Improving an antibody Fv against a phage integrase SAM-like domain protein, step by step

The target is a phage integrase SAM-like domain-containing protein from Flavobacteriales, possibly shown here as a single domain: MHTLIPIFQHHNKQMKALVPQEYVPGTLERYETALKHTQEFMKHQYNIDDIPLEDINHAFIMDYDFYLRKERGL
The starting antibody Fv, with residues numbered sequentially along each chain, VH and VL: VH: QVQLQQSGGGSVKPGGSLKLSCSASGFTFKNDNVSWVRQTPEKRLEWVASMLFGNREYYPDTVKGRFTISRDTVKNIVYLQMSSLRSEDTAMYYCVRIYKMLRYWGQGTTVTVSS VL: DVLLTQTPLSLPVSLGEQASISCRSSQSLLTSYGSTYLEWYLQKPGQSPKLLIYKVSNRASGVPDRFSGSGSGTDFTLKISRVEAEDLGIYYCFQNLQSPYTFGGGTKLEIK

Folding the sequences together gives this model.
Amino acid sequence: MHTLIPIFQHHNKQMKALVPQEYVPGTLERYETALKHTQEFMKHQYNIDDIPLEDINHAFIMDYDFYLRKERGL
Amino acid sequence: QVQLQQSGGGSVKPGGSLKLSCSASGFTFKNDNVSWVRQTPEKRLEWVASMLFGNREYYPDTVKGRFTISRDTVKNIVYLQMSSLRSEDTAMYYCVRIYKMLRYWGQGTTVTVSS
Amino acid sequence: DVLLTQTPLSLPVSLGEQASISCRSSQSLLTSYGSTYLEWYLQKPGQSPKLLIYKVSNRASGVPDRFSGSGSGTDFTLKISRVEAEDLGIYYCFQNLQSPYTFGGGTKLEIK
């Protein structure tokens, strides 16, 4: 079963290895911030630490978008 | 107004079974996180079950294999099925709805396991 | 498993005095992304527990500002600046970081 957080972490680890050749440091920082917000959202909204990819649905995305706007000001 | 009404407690002998119910009004148990927390006669609080997002079930080792949490969204009830009960399972059992940073506790129901 | 140790076990106070309750965790409750999942509950006589503080220092809705939480990592404190009769009961800390989720042993706040 594949879950979101390890995939996200792996992506950021790969991106880190390619700074500065393929990405500027600010780009990595944005993705690490996105990971943090995703983890905080899931704990805030659903009291979970991770989510199976198959469970990510429209409601999840809408709740996350609302969370970012209301709780983080983004 | 959100309310959780509990039922199904009682006295049983060791090895027995009970099924606790937690009925909701003011919201539906669709995707909400629900936990069961027990309070021993010594006033210690212990987490014993959770049903989280995606109907994923979680238990501490002390009750794993003996307790099962379930949800009936039509009747709007969460259950705790308890089997192979032991004297150390004697406690006041609370259902707890977790919604963001809000916690809604039922009134509690007493389970007594003694010979 | 995360063990939470509360001190004192019993805390007699006079009304209007400050009370301070300690909770020590056997492991850090700080996540890699900066959140710390330590909560405080009050159980008044004959009632279910109620959330007072979440994430160390955030007061739950309706909780008076005389309640404050502080701490970091493994050491946490709940303070009540002026104890009122309605504050009497048993206080519990709780970690919501990792399964099995665990409570402290409780601190009974009572009148001298």
């Amino acid at each position: 079963m594949h879950t979101l957080i390890p995939i996200f972490q792996h992506h950021n680890k790969q991106m880190k290895a390619l700074v500065p050749q393929e990405y500027v440091p600010g780009t990595l920082e944005r993705y690490e911030t996105a990971l943090k917000h995703t983890q905080e959202f899931m704990k805030h909204q659903y009291n979970i630490d991770d989510i199976p990819l198959e469970d990510i649905n429209h409601a999840f995305i809408m709740d996350y978008d609302f969370y970012l706007r209301k709780e983080r000001g983004l | 107004q959100v309310q959780l009404q509990q039922s199904g407690g009682g006295s049983v002998k060791p090895g027995g079974s009970l099924k606790l119910s937690c009925s909701a009004s003011g919201f539906t148990f669709k995707n909400d996180n629900v936990s069961w927390v027990r309070q021993t006669p010594e006033k210690r609080l212990e987490w014993v079950a959770s049903m989280l997002f995606g109907n994923r079930e979680y238990y501490p080792d002390t009750v794993k294999g003996r307790f099962t949490i379930s949800r009936d969204t039509v009747k709007n009830i969460v259950y705790l099925q308890m089997s192979s009960l032991r004297s150390e399972d004697t406690a006041m059992y609370y259902c707890v709805r977790i919604y963001k940073m809000l916690r809604y506790w039922g009134q509690g129901t007493t389970v007594t396991v003694s010979s | 498993d995360v063990l939470l140790t509360q001190t004192p076990l019993s805390l007699p106070v006079s009304l209007g005095e400050q009370a301070s309750i300690s909770c020590r965790s056997s492991q850090s409750l700080l996540t890699s992304y900066g959140s710390t999942y330590l909560e405080w509950y009050l159980q008044k006589p004959g009632q279910s527990p109620k959330l007072l503080i979440y994430k160390v220092s955030n007061r739950a809705s309706g909780v008076p500002d005389r309640f404050s939480g502080s701490g970091s990592g493994t050491d946490f404190t709940l303070k009540i600046s002026r104890v009122e009769a309605e504050d009497l009961g048993i206080y519990y800390c709780f970690q919501n970081l990792q399964s099995p989720y665990t409570f402290g042993g409780g601190t009974k706040l009572e009148i001298k």
Both the structures and the effects on binding described here come from computer models, and none has been tested at the bench.

Step 1 combined I to F at position 98 of VH with Y to L at position 37 of VL. The parent, meaning the best design so far, was the starting Fv. The pair outperformed it in silico and became the new parent. In CDR-H3, I98 had only grazed the target's N47, whereas F98 lay firmly against it. In CDR-L1, L37 kept the contact that Y37 had made with the target's K43. The larger surface of F98 may have helped, but the two edits were not separated.

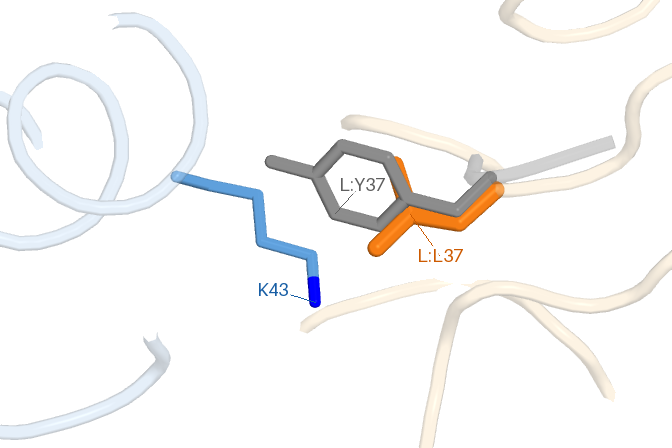
Y to L at VL position 37, shown beside target residue K43. Here and below, any dashes link polar atoms that lie close in one sampled model; the text goes by what most predictions agree on, which may be fewer bonds.

Step 2 combined N to T at position 33 of VH with L to V at position 52 of VH. The double edit was favored by the calculation and replaced the parent. In CDR-H1, the parent's N33 had rested on the target's N47; the side chain of T33 instead formed a hydrogen bond with the backbone of the target's Y46. In CDR-H2, V52 stayed against the target's I48, as L52 had. Nearby, VH M101 gained contact with the target's H44, while VH F53 lost its contact with I48. The new hydrogen bond is a plausible contributor, though L52V could share the credit.

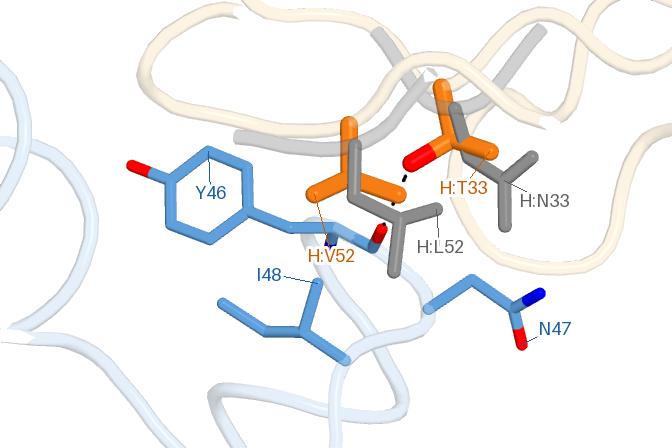
N to T at VH position 33 and L to V at VH position 52, with target residues Y46, N47 and I48.

Step 3 combined F to L at position 53 of VH with F to I at position 98 of VH. By the score it was level with the parent, which was kept. In CDR-H2, F53 had covered the target's Y46, I51, D55 and F60; L53 reached only Y46 and I51. In CDR-H3, I98 still rested on the target's N47. Both replacements are hydrophobic, which may be why the smaller contact area at position 53 carried no visible penalty.

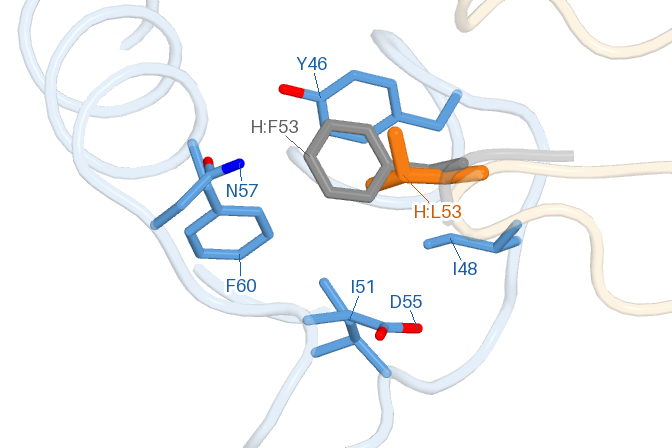
F to L at VH position 53, near target residues Y46, I51, D55 and F60.

Step 4 combined F to Y at position 53 of VH with K to W at position 100 of VH. This variant came out behind in the prediction, so the parent stayed. Y53 kept all of F53's packing and added hydrogen bonds from its side chain to the target's N57 and to the backbone of D55. In CDR-H3, K100 had touched only the target's H44; W100 also spread over F41, Q45, F66 and Y67 and hydrogen-bonded with Q45. VL N96 gained contact with K43 as well. Contacts were gained throughout, so they do not explain the result.

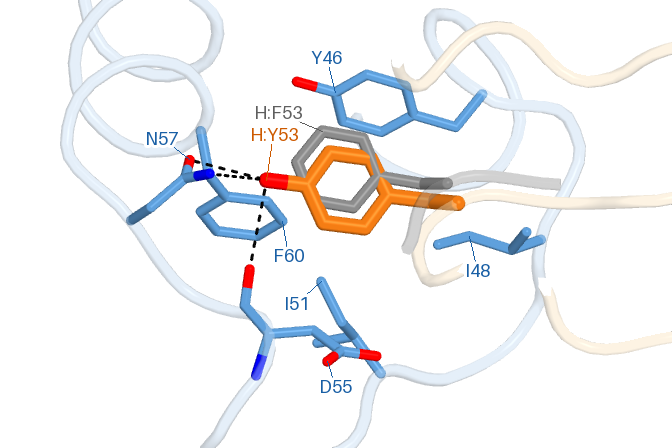
F to Y at VH position 53, near target residues Y46, I51, D55, N57 and F60.

Step 5 combined N to P at position 31 of VH with S to T at position 32 of VL. The pair was predicted to destabilize the complex relative to the parent, which was retained. In CDR-H1, N31 had lightly met the target's Y46 and A59; P31 rested more fully on Y46 but no longer met A59. In CDR-L1, T32 made the same slight contacts with the target's K36 and Q39 as S32. Proline restricts the backbone, which may have disturbed the loop.

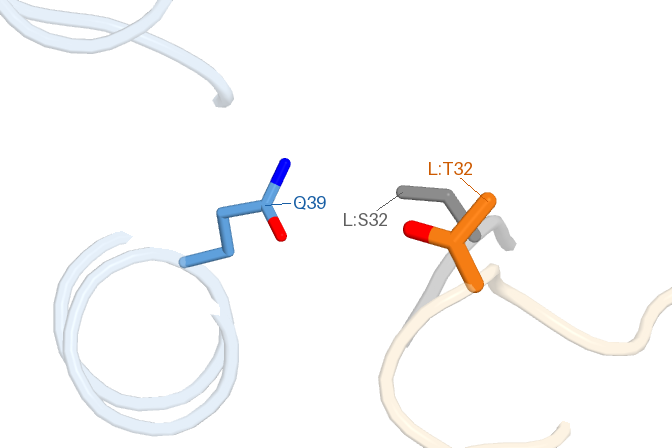
S to T at VL position 32, with target residue Q39.

Step 6 combined V to L at position 52 of VH with S to L at position 32 of VL. It was inferior to the parent by the score and was not carried forward. L52, the residue of the starting design, held the same contact with the target's I48 as V52. L32 kept a slight touch on the target's K36 but lost the one on Q39, while VH K100 gained contact with Q45. Placing a greasy side chain beside polar residues may have counted against S32L, but its share cannot be isolated.

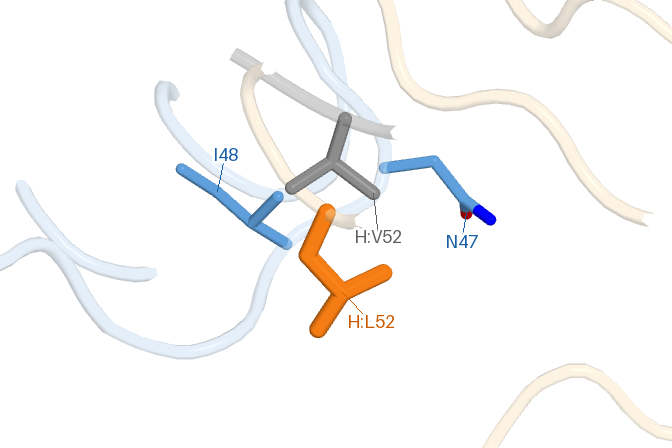
V to L at VH position 52, with target residues N47 and I48.

Step 7 combined F to S at position 53 of VH with Y to K at position 101 of VL. The calculation disfavored this design, and the parent remained in place. S53 lost the broad packing of F53, leaving only faint contact with the target's I48, I51 and D55. In CDR-L3, Y101 had lightly met the target's K43 and D49; K101 put a second positive charge near K43. VH R56 also lost its salt bridges with the target's E54 and D55, gaining a hydrogen bond to the backbone of D50. The loss of hydrophobic surface at position 53 is one likely cause among several.

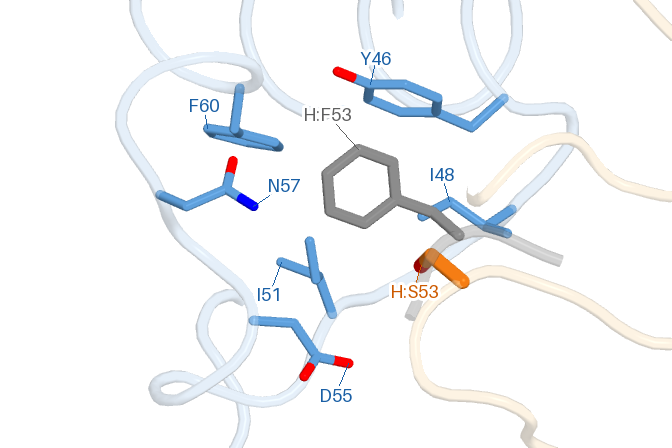
F to S at VH position 53, near target residues Y46, I48, I51, D55 and F60.

Step 8 combined F to M at position 98 of VH with Y to H at position 33 of VL. This combination underperformed the parent in silico and was dropped. M98 still lay against the target's N47. In CDR-L1, H33 touched the same target residues as Y33: K36, Q39 and E40. Elsewhere, VH K100 gained contact with Q45 and VH R103 a hydrogen bond to N47, but VL N96 lost its own hydrogen bond to N47. Histidine's smaller ring may fill the space at position 33 less well than tyrosine's.

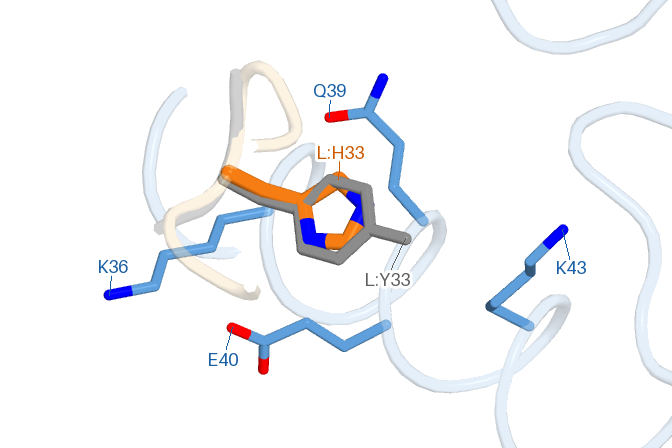
Y to H at VL position 33, with target residues K36, Q39, E40 and K43.

Step 9 combined F to I at position 53 of VH with Y to H at position 33 of VL. It came out behind the parent in the prediction, leaving the parent unchanged. I53 kept contact with the target's Y46 and I51 but lost D55 and F60, just as L53 had in step 3. H33 kept all three of Y33's target contacts. Since L53 brought no visible penalty in its own pair, the smaller hydrophobic residue is not an obvious culprit; the less bulky ring of H33 may be, though this pair does not isolate it.

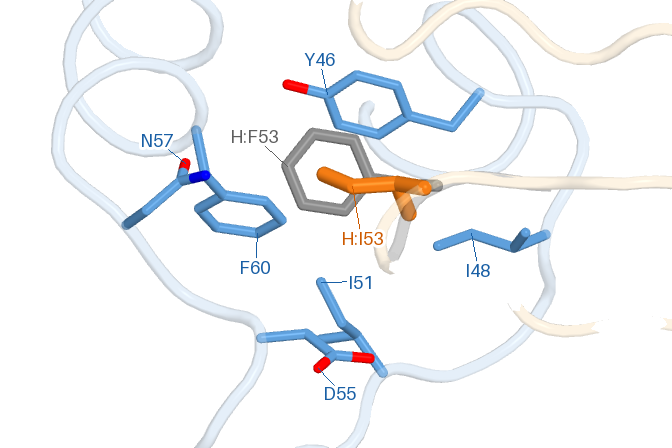
F to I at VH position 53, near target residues Y46, I51, D55 and F60.

Step 10 combined V to I at position 52 of VH with R to L at position 56 of VH. The score placed it far below the parent, which was kept. In the parent, V52 rested on the target's I48, while R56 lay against P52 and formed salt bridges with E54 and D55. The model of the variant was too uncertain for its contacts to be compared. Leucine carries no charge, so losing the attraction to two acidic residues is a reasonable suspect.

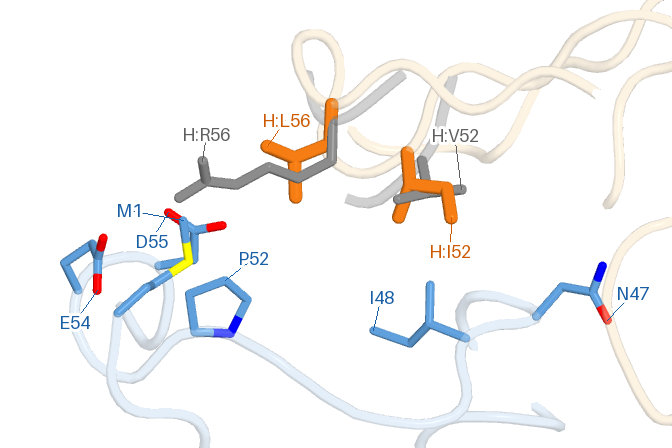
R to L at VH position 56 and V to I at VH position 52, laid onto the earlier design's pose, with target residues I48, P52, E54 and D55.

Step 11 combined F to Y at position 98 of VH with L to N at position 97 of VL. The prediction showed no real difference from the parent, so no change was carried forward. Y98 rested on the target's N47 as F98 had. In CDR-L3, L97 had made slight contact with the target's K43 and D49, and N97 kept only the touch on D49. Tyrosine retains phenylalanine's aromatic ring, which may be why the swap was tolerated.

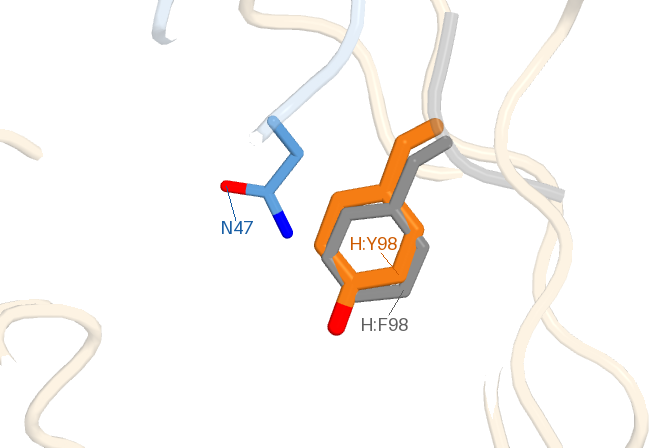
F to Y at VH position 98, with target residue N47.

Step 12 combined D to Q at position 32 of VH with S to R at position 99 of VL. The variant was predicted to stabilize the complex relative to the parent, and it became the new parent. Neither position, in CDR-H1 or CDR-L3, had a steady target contact before or after. Elsewhere, VH F53 exchanged contact with the target's D55 for N57, VH K100 gained a backbone-to-backbone hydrogen bond with H44, and VH M101 lost its packing on H44. These shifts do not clearly explain the gain, nor show which edit mattered.

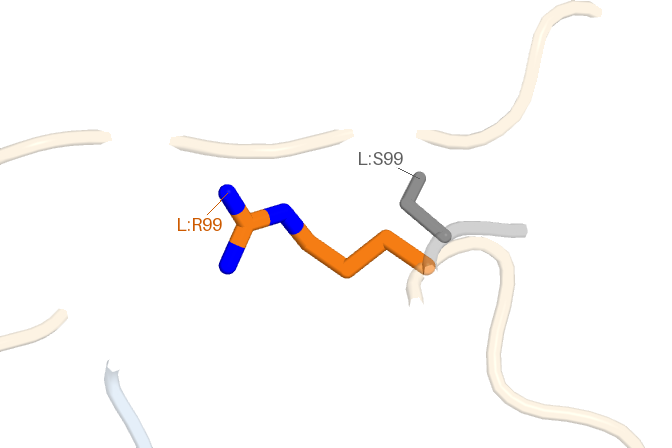
S to R at VL position 99, with no target residue close enough to be drawn.

Step 13 combined R to H at position 56 of VH with Y to W at position 99 of VH. The pair was disfavored by the calculation, and the parent held its place. H56 made a hydrogen bond to the target's D55 but lost R56's packing on P52 and its salt bridges with E54 and D55. In CDR-H3, W99 met the target's Q45 as slightly as Y99 had. Histidine is mostly uncharged at neutral pH, so weaker attraction to the acidic pair probably contributed.

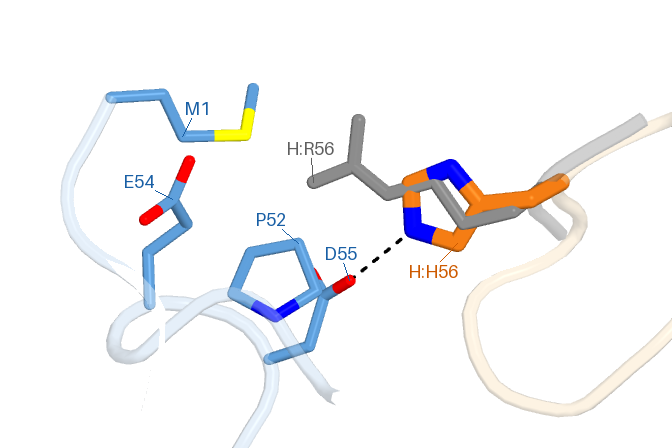
R to H at VH position 56, with target residues P52, E54 and D55.

Step 14 combined F to Y at position 53 of VH with M to G at position 101 of VH. By the score it was inferior to the parent, which was retained. Y53 stayed against the target's Y46, I51 and F60, and its side chain hydrogen-bonded to N57 and to the backbone of F60. G101 gained a backbone-to-backbone hydrogen bond with the target's H44, but VH K100 lost its own. VH F98 gained contact with Y46. Glycine's flexibility may have loosened CDR-H3, although Y53 could also be responsible.

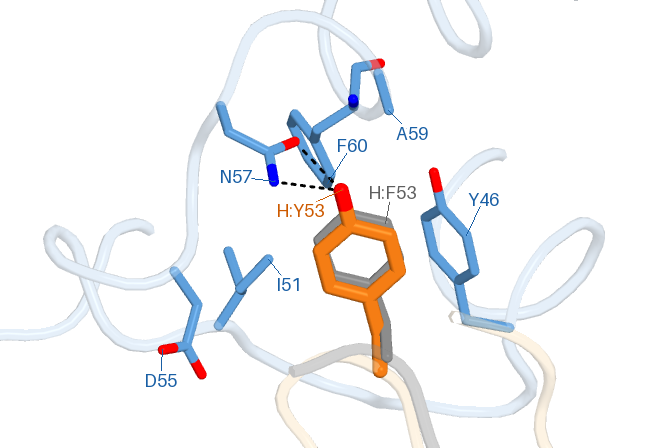
F to Y at VH position 53, near target residues Y46, I51, N57 and F60.

Step 15 combined V to Y at position 52 of VH with K to W at position 100 of VH. It came out far behind the parent in the prediction and was not kept. Y52 still touched the target's I48. W100 kept the backbone hydrogen bond with H44 and added packing on Q45, F66 and Y67, plus a hydrogen bond to Q45. VH T33 gained contact with Y46, and VH M101 with H44. Despite these gains, the much larger side chain at position 52 may have strained the fit.

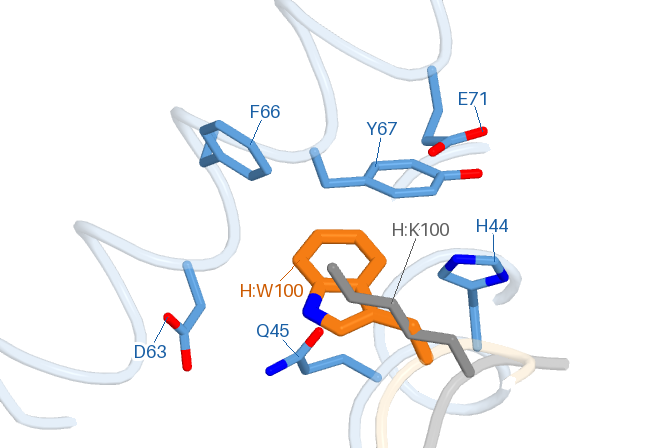
K to W at VH position 100, with target residues H44, Q45, F66 and Y67.

Step 16 combined K to A at position 100 of VH with Y to H at position 33 of VL. The design underperformed in silico, and the parent stayed. A100 kept both the packing on the target's H44 and the backbone hydrogen bond with it. H33 held on to the target's Q39 and E40 but lost K36, while VH T33 gained contact with Y46. The smaller ring at VL position 33 may again have filled its space less well, but the loss of K100 could also matter.

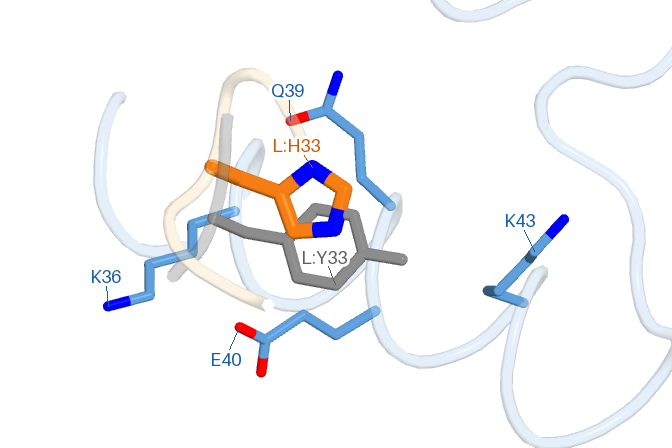
Y to H at VL position 33, with target residues K36, Q39 and E40.

Step 17 combined N to F at position 31 of VH with K to G at position 100 of VH. The pair was predicted to destabilize the complex strongly relative to the parent, which was kept. F31 settled against the target's A59. G100 lost both the packing on H44 and the backbone hydrogen bond, leaving slight contact with H44 and Q45. VH T33 gained contact with Y46, and VH M101 with H44. Glycine offers no side chain and a looser backbone, a likely part of the loss.

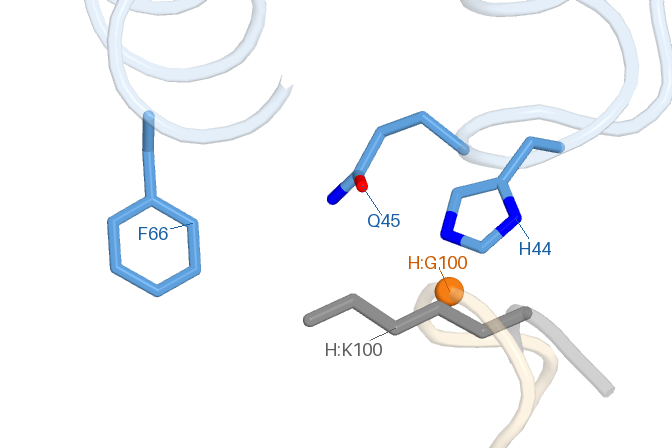
K to G at VH position 100, with target residues H44, Q45 and F66.

The best design overall was the one from step 12, predicted to be far better than the start. It carries F98, T33, V52 and Q32 in VH, and L37 and R99 in VL: VH: QVQLQQSGGGSVKPGGSLKLSCSASGFTFKNQTVSWVRQTPEKRLEWVASMVFGNREYYPDTVKGRFTISRDTVKNIVYLQMSSLRSEDTAMYYCVRFYKMLRYWGQGTTVTVSS VL: DVLLTQTPLSLPVSLGEQASISCRSSQSLLTSYGSTLLEWYLQKPGQSPKLLIYKVSNRASGVPDRFSGSGSGTDFTLKISRVEAEDLGIYYCFQNLQRPYTFGGGTKLEIK

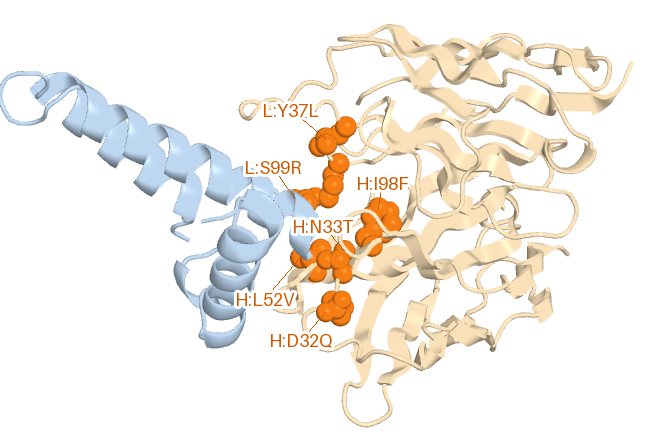
The whole final complex, with the target in pale blue, the binder in pale orange, and the side chains that differ from the start as orange spheres.

What does this target want from a binder? The predictions favor a positive charge at VH position 56, where R56 faces the target's E54 and D55; both replacements, L and H, fared worse in their pairs. VH position 53 favors a broad hydrophobic side chain against Y46, I51 and F60. L was tolerated in one pair, S and I fell behind in theirs, and Y did so twice despite its added hydrogen bonds. Beside I48, VH position 52 favors compact V over L, I or Y, though each came with another edit.

At VH position 33, T can hydrogen-bond to the backbone of Y46. VH position 98 suits F against N47, with I and Y tolerated and M doubtful. K100 of VH is worth keeping: W, A and G all came in losing pairs, even when contact with H44 survived.

On VL, Y33 is favored against K36, Q39 and E40, since H fell behind with three different partners, though never alone. A small polar S suits position 32 near Q39, and L37 serves against K43. N96, never varied, offers hydrogen bonds to K43 and N47. Extra positive charge near K43 is best avoided, as are P or F at VH position 31, with the caution that these too were tested only in pairs. The gain from Q32 in VH and R99 in VL remains unexplained. Above all, more contacts did not reliably mean a better prediction.